The target is a putative nuclease from a predicted bacterial toxin-antitoxin system.

Target sequence: MKFLIDECLSPDLVLVAQQVGHEAHHLVRIGKAGWKDWNVLRYVADGDFVLVTNNASDFRRLYAVQPLHAGLVIIIPNVGRVVQRQLFKAALDQLAELGEPVNQVLEIDLVGDEVTIGVYDLPVET

Starting antibody Fv, with VH and VL each numbered sequentially: VH: QVQLVQSGAEVKKPGSSVKVSCKASGYTFSRSLIHWVRQAPGQGLEWMGIILVGVDITYYNQRFKGRVTITADESTSTAYMELSSLRSEDTAVYYCARFGPGVLLPAYWGQGTLVTVSS VL: DIVMTQTPLSLSVTPGQPASISCRSSQSLDAPDGKNALHWYLQKPGQSPQLLIYKVSNRYSGVPDRFSGSGSGTDFTLKISRVEAEDVGVYYCMQDLDSSYTFGQGTKLEIK

Computed backbone of the complex, before any changes:
């Protein structure tokens, strides 16, 4: 899979994805720092990237109106790089079981003190 | 009540290995994050690594990579830290720790395990 | 690794008097979410560390309101408005921004 890591997440996540055989890029390192959410959305759509972000509210809304996308990964909690790395590794492990998350969202969170993963379709079929 | 109960003190020779246990109770052990931290006598705290229990995803402080192995056994709700190729400077108290409710930081700590490395 | 430097390394305080401990990081701890990745722990004599303050200024559950934290960027402060006998121990700042956690060298608080 191809991943694009949002600027608010650690660049170390690129290495995490690469270690398990995925292509990955970080917005800052490709010279796209400061892009608005819709610019990021267009870029990931054109390149068939799975976007990895911690901005759940904005990207849920944007992806709800995308008829076709390569998938969205949301790291819900605001955590440091040690825990981000653990959560992203767990997300990649789940994706290895699911396959390519076409029109799907994978959300990873801490509920109480337990790591949880949720997968759902977006857009929702009408 | 959340508890982390560690194995007893150990005396080891240089070049050997030690495996410290951390038995968890009072919460769901699966899908929890367990940290290991050590403290040499009269010194500060040093983070060693982390495991996500269940899927057993680990990440180690680069200073220890190659010598530290962190594992977990869900059937006994026990995490383990193994340190190999022991040196005298590895003499320390070793702690396991986990997140507290509502915080994303180590908040529940084991009682510590003294490991003494001497010839 | 981000180096955390505490001052002072030791202080003696008369009960009921304030105390202040400084922590300086070698790099900015400003997180992208606007919350700083700086936390405070207390290790009382013979005990395991306990979380006091997280994300600069938030008191952990059960921590008395005489403890407060402040700061941003590279400079952070823990204050105790009125020191009590139970406050003795070693105070550590800790960062979780970097790829490994690092602690300050500690500040020992004693009662005169």
């Amino acid at each position: 899979m191809k991943f694009l890591i949002d600027e608010c997440l650690s660049p170390d996540l690129v290495l995490v994805a690469q270690q398990v055989g995925h292509e990955a890029h970080h917005l800052v390192r490709i010279g796209k720092a400061g892009w608005k959410d819709w610019n990021v959305l267009r870029y990931v759509a054109d390149g068939d990237f799975v976007l990895v972000t911690n901005n759940a509210s904005d990207f849920r809304r944007l992806y709800a109106v995308q008829p076709l996308h390569a998938g969205l990964v949301i790291i819900i909690p605001n955590v440091g790089r040690v825990v981000q790395r653990q959560l992203f590794k767990a997300a990649l492990d789940q994706l290895a079981e699911l396959g390519e998350p076409v029109n799907q969202v994978l959300e990873i969170d801490l509920v109480g003190d337990e790591v949880t993963i949720g997968v759902y379709d977006l857009p929702v079929e009408t | 009540q959340v508890q982390l109960v560690q194995s007893g003190a150990e005396v080891k020779k240089p070049g050997s290995s030690v495996k410290v246990s951390c038995k968890a109770s009072g919460y769901t052990f699966s899908r929890s994050l367990i940290h290991w931290v050590r403290q040499a006598p009269g010194q500060g705290l040093e983070w060693m690594g982390i495991i996500l229990v269940g899927v057993d995803i680990t990440y180690y402080n680069q200073r220890f990579k190659g010598r530290v192995t962190i594992t977990a056994d869900e059937s006994t709700s026990t995490a383990y830290m193994e340190l190999s190729s022991l040196r005298s400077e590895d003499t320390a108290v070793y702690y396991c720790a986990r997140f507290g409710p509502g915080v994303l930081l180590p908040a529940y700590w084991g009682q510590g395990t003294l490991v003494t490395v001497s010839s | 690794d981000i180096v955390m430097t505490q001052t002072p390394l030791s202080l003696s305080v008369t009960p009921g008097q304030p105390a202040s401990i400084s922590c300086r990081s070698s790099q900015s701890l400003d997180a992208p979410d606007g919350k700083n990745a700086l936390h405070w722990y207390l290790q009382k004599p013979g005990q395991s560390p306990q979380l006091l303050i997280y994300k600069v200024s938030n008191r952990y559950s059960g921590v008395p309101d005489r403890f407060s934290g402040s700061g941003s960027g590279t400079d952070f402060t823990l204050k105790i408005s009125r020191v009590e006998a139970e406050d003795v121990g070693v105070y550590y700042c800790m960062q979780d921004l970097d790829s490994s956690y690092t602690f300050g060298q500690g500040t020992k608080l004693e009662i005169k």

Every structure and binding effect described here is predicted by computer, and none has been measured in a lab.

What does VL Y101G, in CDR-L3, do to the starting design? The modelled interface deteriorates. The tyrosine rests against V82 on a target helix, and with glycine in its place the antibody cannot be positioned with confidence. Glycine has no side chain to cover a hydrophobic valine, which is a likely cause. The starting design remains the baseline.

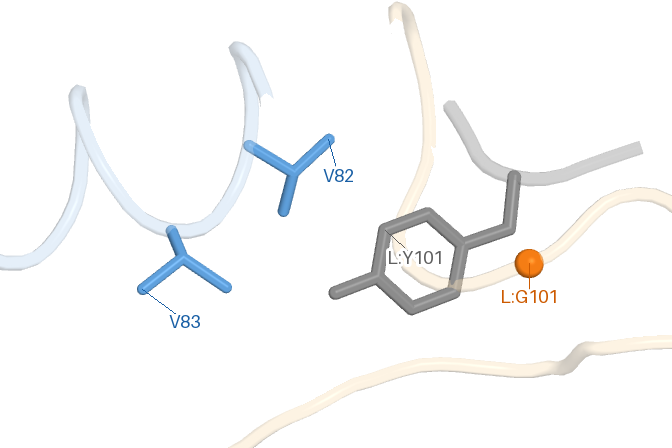
VL Y101G beside target V82 and V83, with the old side chain in gray, the new residue in orange and the target's residues in blue. In every panel, a dashed line is a polar contact in that particular model; a bond that most other predictions lack is treated as absent in the text.

How does the CDR-H2 change VH I50L fare? It brings a sharp deterioration in the modelled interface. The isoleucine sits against target V82 and Q86, while the leucine variant yields no reliable binding arrangement. The two side chains are equal in size and branch at different points, so shape may matter here as well as hydrophobicity.

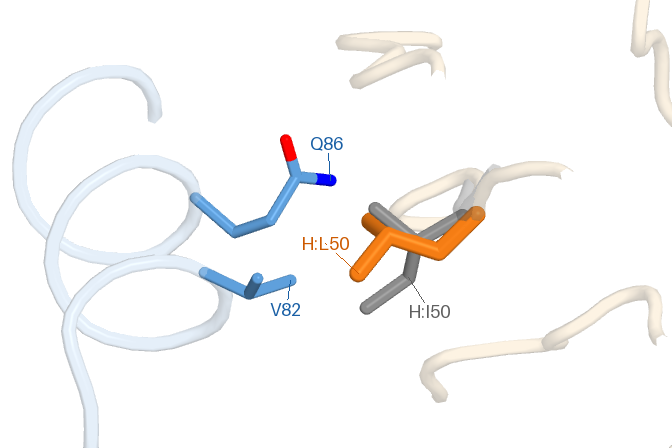
VH I50L near target V82 and Q86, with the variant laid onto the earlier design's pose.

What happens with VL S99T, in CDR-L3? The modelled interface is essentially unchanged, and the baseline keeps its serine. Both residues only graze target D12, R81 and V82. Threonine retains the hydroxyl and adds a methyl group, which seems to find little to do at this edge of the site.

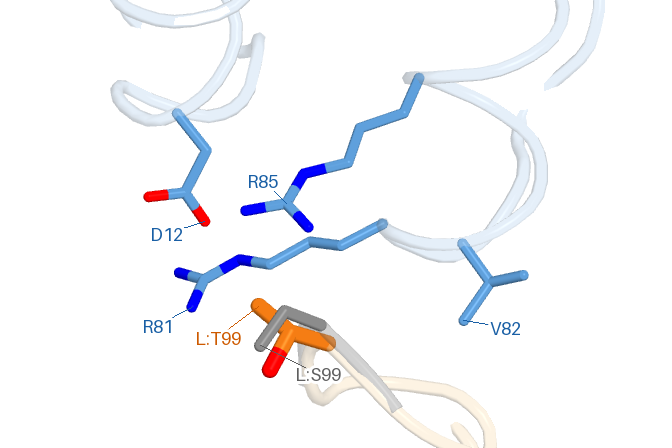
VL S99T with target D12, R81, V82 and R85.

And VL L97V, in the same loop? This time the modelled interface deteriorates. The leucine is linked to target R81 by a backbone hydrogen bond, and the valine variant's placement is uncertain. Valine has the same backbone atoms, so that contact alone doesn't explain the result, though branching closer to the main chain could alter the loop's shape.

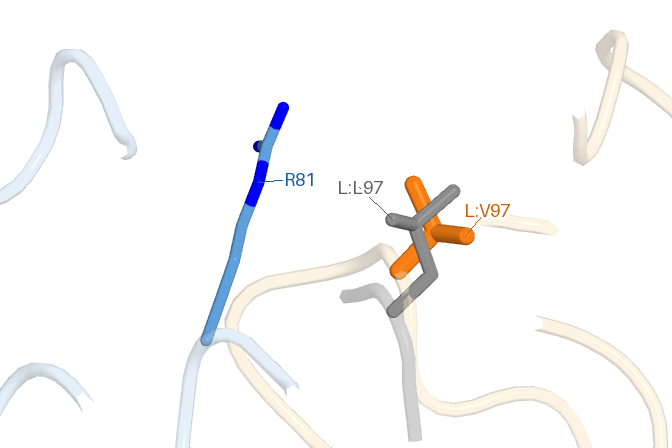
VL L97V next to target R81.

What comes of pairing VH L33F in CDR-H1 with VH R98I in CDR-H3? The modelled interface deteriorates badly. In the baseline, VH L33 lies against target Q86 and V115, and VH R98 both touches target D113 and forms a salt bridge with it. The variant has no dependable fit to inspect. Phenylalanine may crowd the leucine's space, and isoleucine cannot pair with a negative charge, but this round cannot separate those effects.

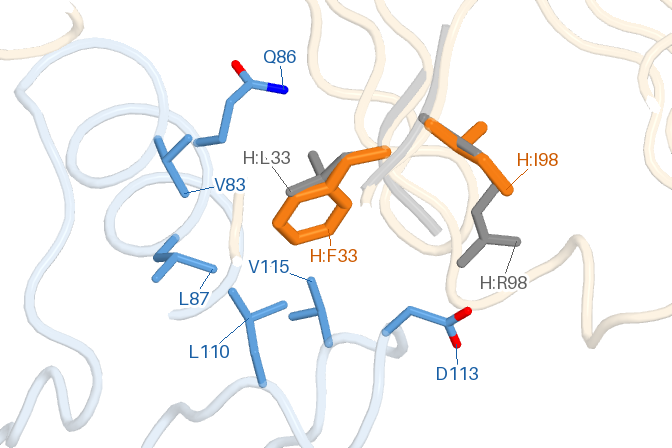
VH L33F and VH R98I near target Q86, D113 and V115, with the variant overlaid on the earlier design's pose.

How about VL D33S in CDR-L1 together with VL D96T in CDR-L3? The result is a much poorer modelled interface. Beforehand, VL D33 just brushes target N78, and VL D96 shares a backbone-to-backbone hydrogen bond with target R81. Afterward, no trustworthy complex emerges. Both changes remove negative charge from loops near that arginine, which could matter, although neither is tested alone.

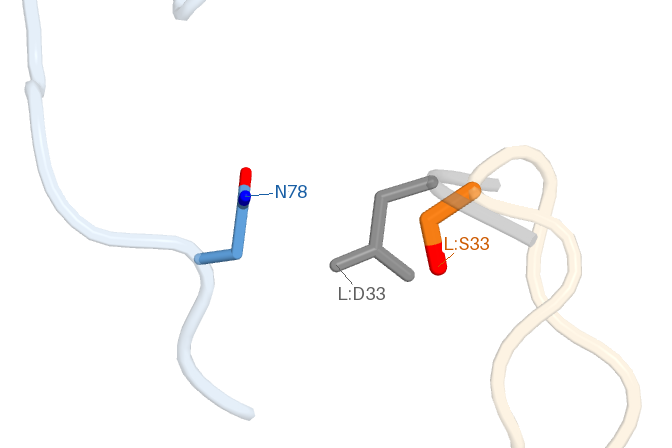
VL D33S near target N78, with the variant placed on the earlier design's pose.

Where do VH V55R in CDR-H2 and VH F99L in CDR-H3 take the design? The modelled interface improves greatly, and both changes enter the baseline. VH V55 has no lasting contact with the target, whereas the arginine reaches a target helix, lying against A90, forming a salt bridge with D93 and hydrogen bonding to Q94. Its long stem and charged tip suit that mix of nonpolar and polar partners.

At VH 99, phenylalanine touches target V83 and L110, and the smaller leucine keeps only L110. Elsewhere, VL D96 settles against target G80 and VL S99 gains a backbone hydrogen bond with target R85, while VH R98 loses its packing against target D113 but holds the salt bridge. The new arginine is a tempting explanation for the gain, but the credit belongs to the pair.

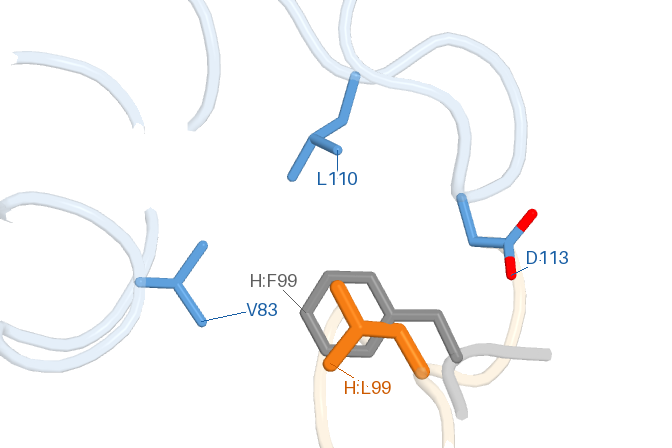
VH F99L with target V83, L110 and D113.

What follows from VH S32G in CDR-H1 plus VL Y101T? Compared with the new baseline, the modelled interface deteriorates. VH 32 only skims target D113 as either serine or glycine. At VL 101, threonine scarcely reaches the target V82 that tyrosine covers, which echoes the first round and suggests a need for a large side chain, though the VH change may contribute too.

Other contacts shift as well. The salt bridges from VH R31 to target E114 and from VH R55 to target D93 disappear, as does the backbone hydrogen bond between VH T58 and target K89. New contacts from VH T28, Y59 and P101 apparently do not compensate.

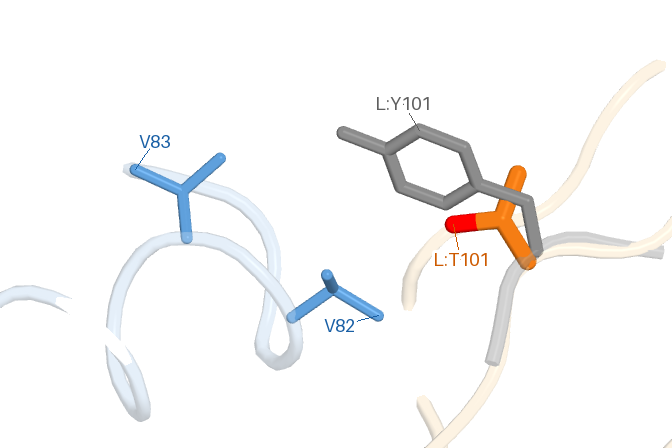
VL Y101T beside target V82 and V83.

What is the effect of combining VH I50Q with VH R98Y? The modelled interface deteriorates severely. The baseline has VH I50 against target V82 and Q86 and VH R98 paired with target D113, but where this variant sits is unresolved. Glutamine brings a polar group to a largely hydrophobic contact, and tyrosine removes the positive charge. Either could be responsible, and both fit the earlier rounds at these positions.

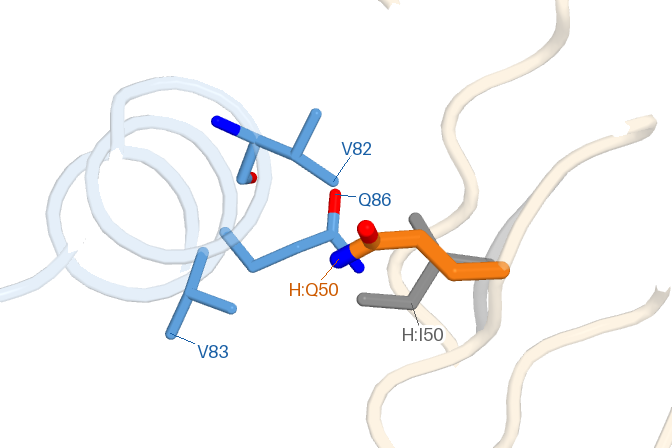
VH I50Q near target V82, V83 and Q86, with the variant superimposed on the earlier design's pose.

How does the design respond to VH L99V? Its modelled interface deteriorates, so leucine stays. Leucine reaches target L110, while valine loses that contact and merely brushes target D113. VH L104 picks up target P77 and V83, and VH R98 packs against target D113 again, yet the balance is unfavorable. Valine is probably too short for this hydrophobic patch.

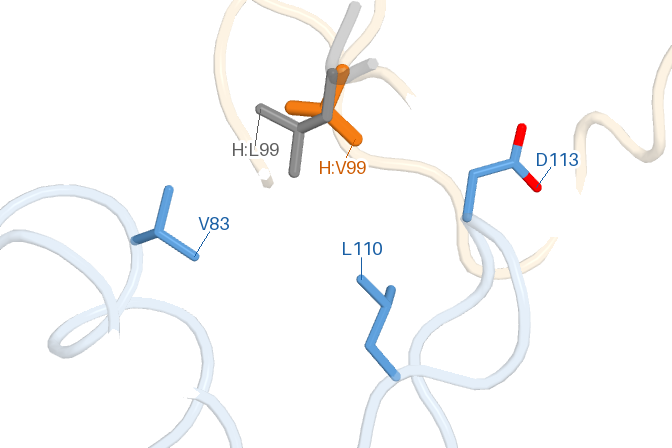
VH L99V with target V83, L110 and D113.

What does VL D33Y do? It leaves the modelled interface about level with the baseline and is not carried forward. The aspartate, which at this stage touches target C8, gives way to a ring that spreads over target C8, L9, S10, P11 and R81, with a backbone hydrogen bond to R81 as well. Meanwhile, VL K35 loses target N78 and VL S99 loses its hydrogen bond with target R85. The gains and losses may simply cancel.

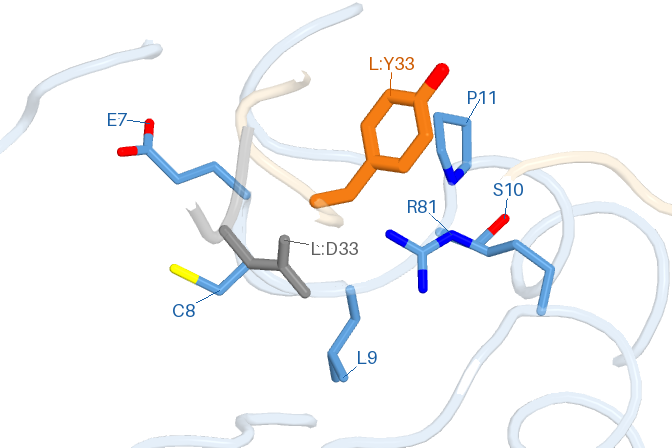
VL D33Y beside target E7 through P11 and R81, with the old binder laid onto the new pose.

What if VH R31W in CDR-H1 comes with VL D33F? A steep deterioration of the modelled interface follows. Tryptophan keeps the backbone hydrogen bond to target V115 and lies against target V115 and I117, but gives up arginine's packing and salt bridge with target E114. The phenylalanine trades target C8 for L9, S10, P11 and R81.

VH R55 also leaves target A90 and D93 for target E97, and VL D98 forms a salt bridge with target R81. Since a similar ring at VL 33 is tolerated in the previous round, suspicion falls on the loss of VH R31, but no variant isolates it.

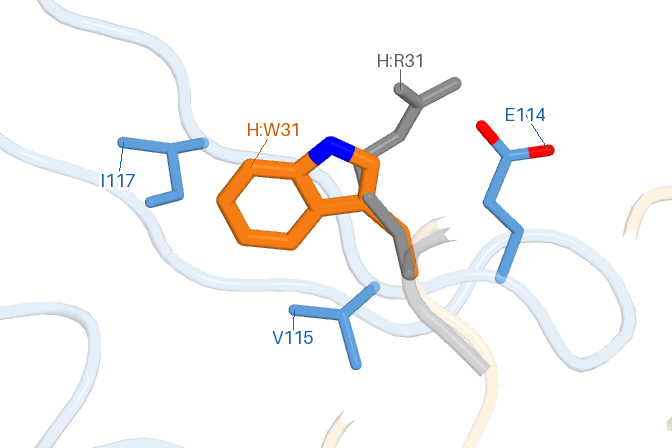
VH R31W with target E114, V115 and I117.

How does VL G34Y, in CDR-L1, turn out? The modelled interface improves, and the tyrosine joins the baseline. Glycine makes no consistent contact here, whereas tyrosine lies along the target loop of N78, V79 and G80. A broad, flat ring plausibly suits that stretch, where the target's own glycine leaves the backbone accessible.

Around it, VL D33 gains target L9 and S10, and VH Y59 gains target V82. The improvement comes even though VL K35 lets go of target N78 and VL D96 loses both its contact with target G80 and its backbone hydrogen bond to target R81.

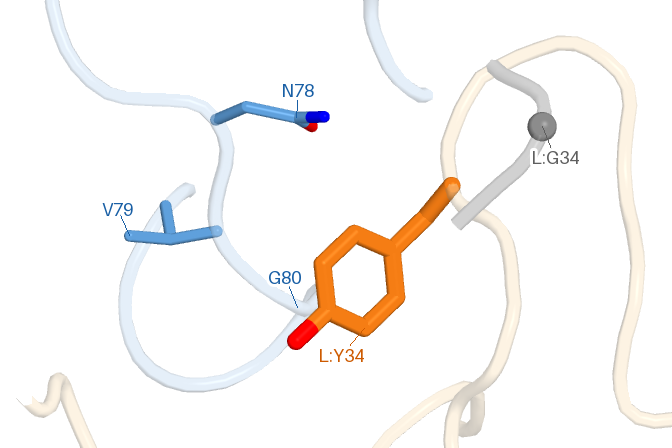
VL G34Y beside target N78, V79 and G80, with the old binder overlaid on the new pose.

What about VH I57T in CDR-H2 alongside VL D98I in CDR-L3? Together they make the modelled interface deteriorate. Threonine preserves the backbone hydrogen bond to target Q86 and the contact with target K89, and adds another hydrogen bond to Q86, but it no longer touches target A90. VL 98 stays at the fringe of target R81 and V82 with either side chain. Elsewhere, VH R55 gains packing against target D93 and VH Y59 loses target V82. Lost hydrophobic contact may outweigh the new bond, though removing the VL charge could also play a part.

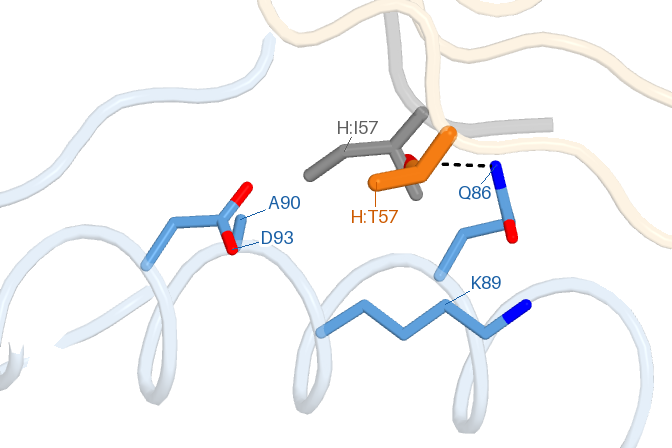
VH I57T with target Q86, K89, A90 and D93.

What does VL S100P bring to CDR-L3? The modelled interface holds roughly steady, and the baseline is retained. Serine makes only glancing contact with target V82, and proline has no persistent partner. VH I57 and Y59 gain packing against target Q86, and VL D33 against target R81, while VH L33 loses target Q86 and V115 and VH I50 loses target V82. Contacts seem to be redistributed with little net effect.

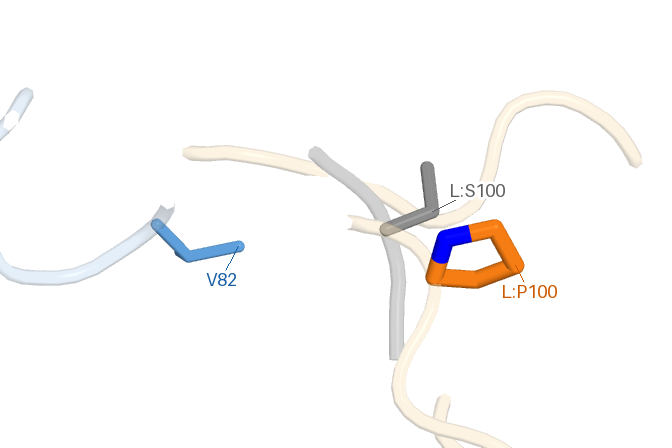
VL S100P near target V82.

The best design overall carries VH V55R, VH F99L and VL G34Y. Its modelled interface is greatly improved over the start and is predicted with confidence.

Final sequence: VH: QVQLVQSGAEVKKPGSSVKVSCKASGYTFSRSLIHWVRQAPGQGLEWMGIILVGRDITYYNQRFKGRVTITADESTSTAYMELSSLRSEDTAVYYCARLGPGVLLPAYWGQGTLVTVSS VL: DIVMTQTPLSLSVTPGQPASISCRSSQSLDAPDYKNALHWYLQKPGQSPQLLIYKVSNRYSGVPDRFSGSGSGTDFTLKISRVEAEDVGVYYCMQDLDSSYTFGQGTKLEIK

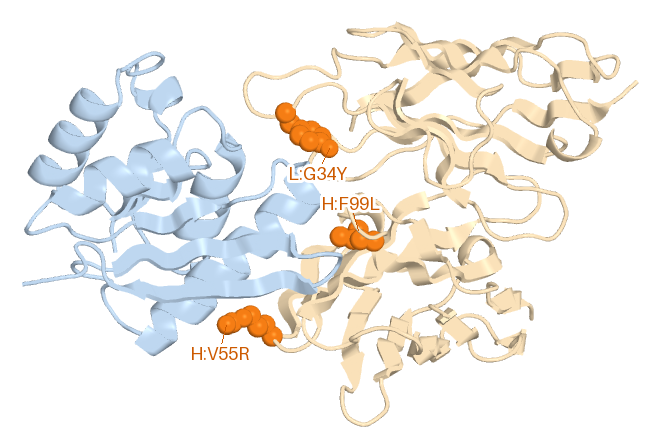
The whole final complex, with the target in pale blue, the binder in pale orange and the side chains that differ from the start as orange spheres.

For this target, the predictions favor a hydrophobic center with carefully matched shapes. VH W47, I50 and Y59 and VL Y101 gather around target V82, with isoleucine preferred at VH 50 and the large aromatic ring at VL 101. VH L99 and L104 reach target L110, VH L33 and L52 cover target V115, and VH I57 lies against target K89 and A90. A tyrosine at VL 34 extends the coverage over the target loop from N78 to G80.

Around that center, they favor long, positively charged side chains facing the target's acidic residues: VH R31 for E114, VH R55 for D93 and VH R98 for D113. VL D33 supplies the opposite charge for target R81. Backbone hydrogen bonds tie VH R31, I57 and T58 to target V115, Q86 and K89, respectively.

The predictions argue against shrinking VL Y101, shortening VH L99 or VL L97 to valine, and moving the branch point of VH I50. Trading the interface arginines for hydrophobic or aromatic residues also looks costly, although that evidence comes only from paired changes. The changes tried at VL 99 and 100 offer little, and tyrosine at VL 33 shows that touching more of the target does not by itself strengthen predicted binding.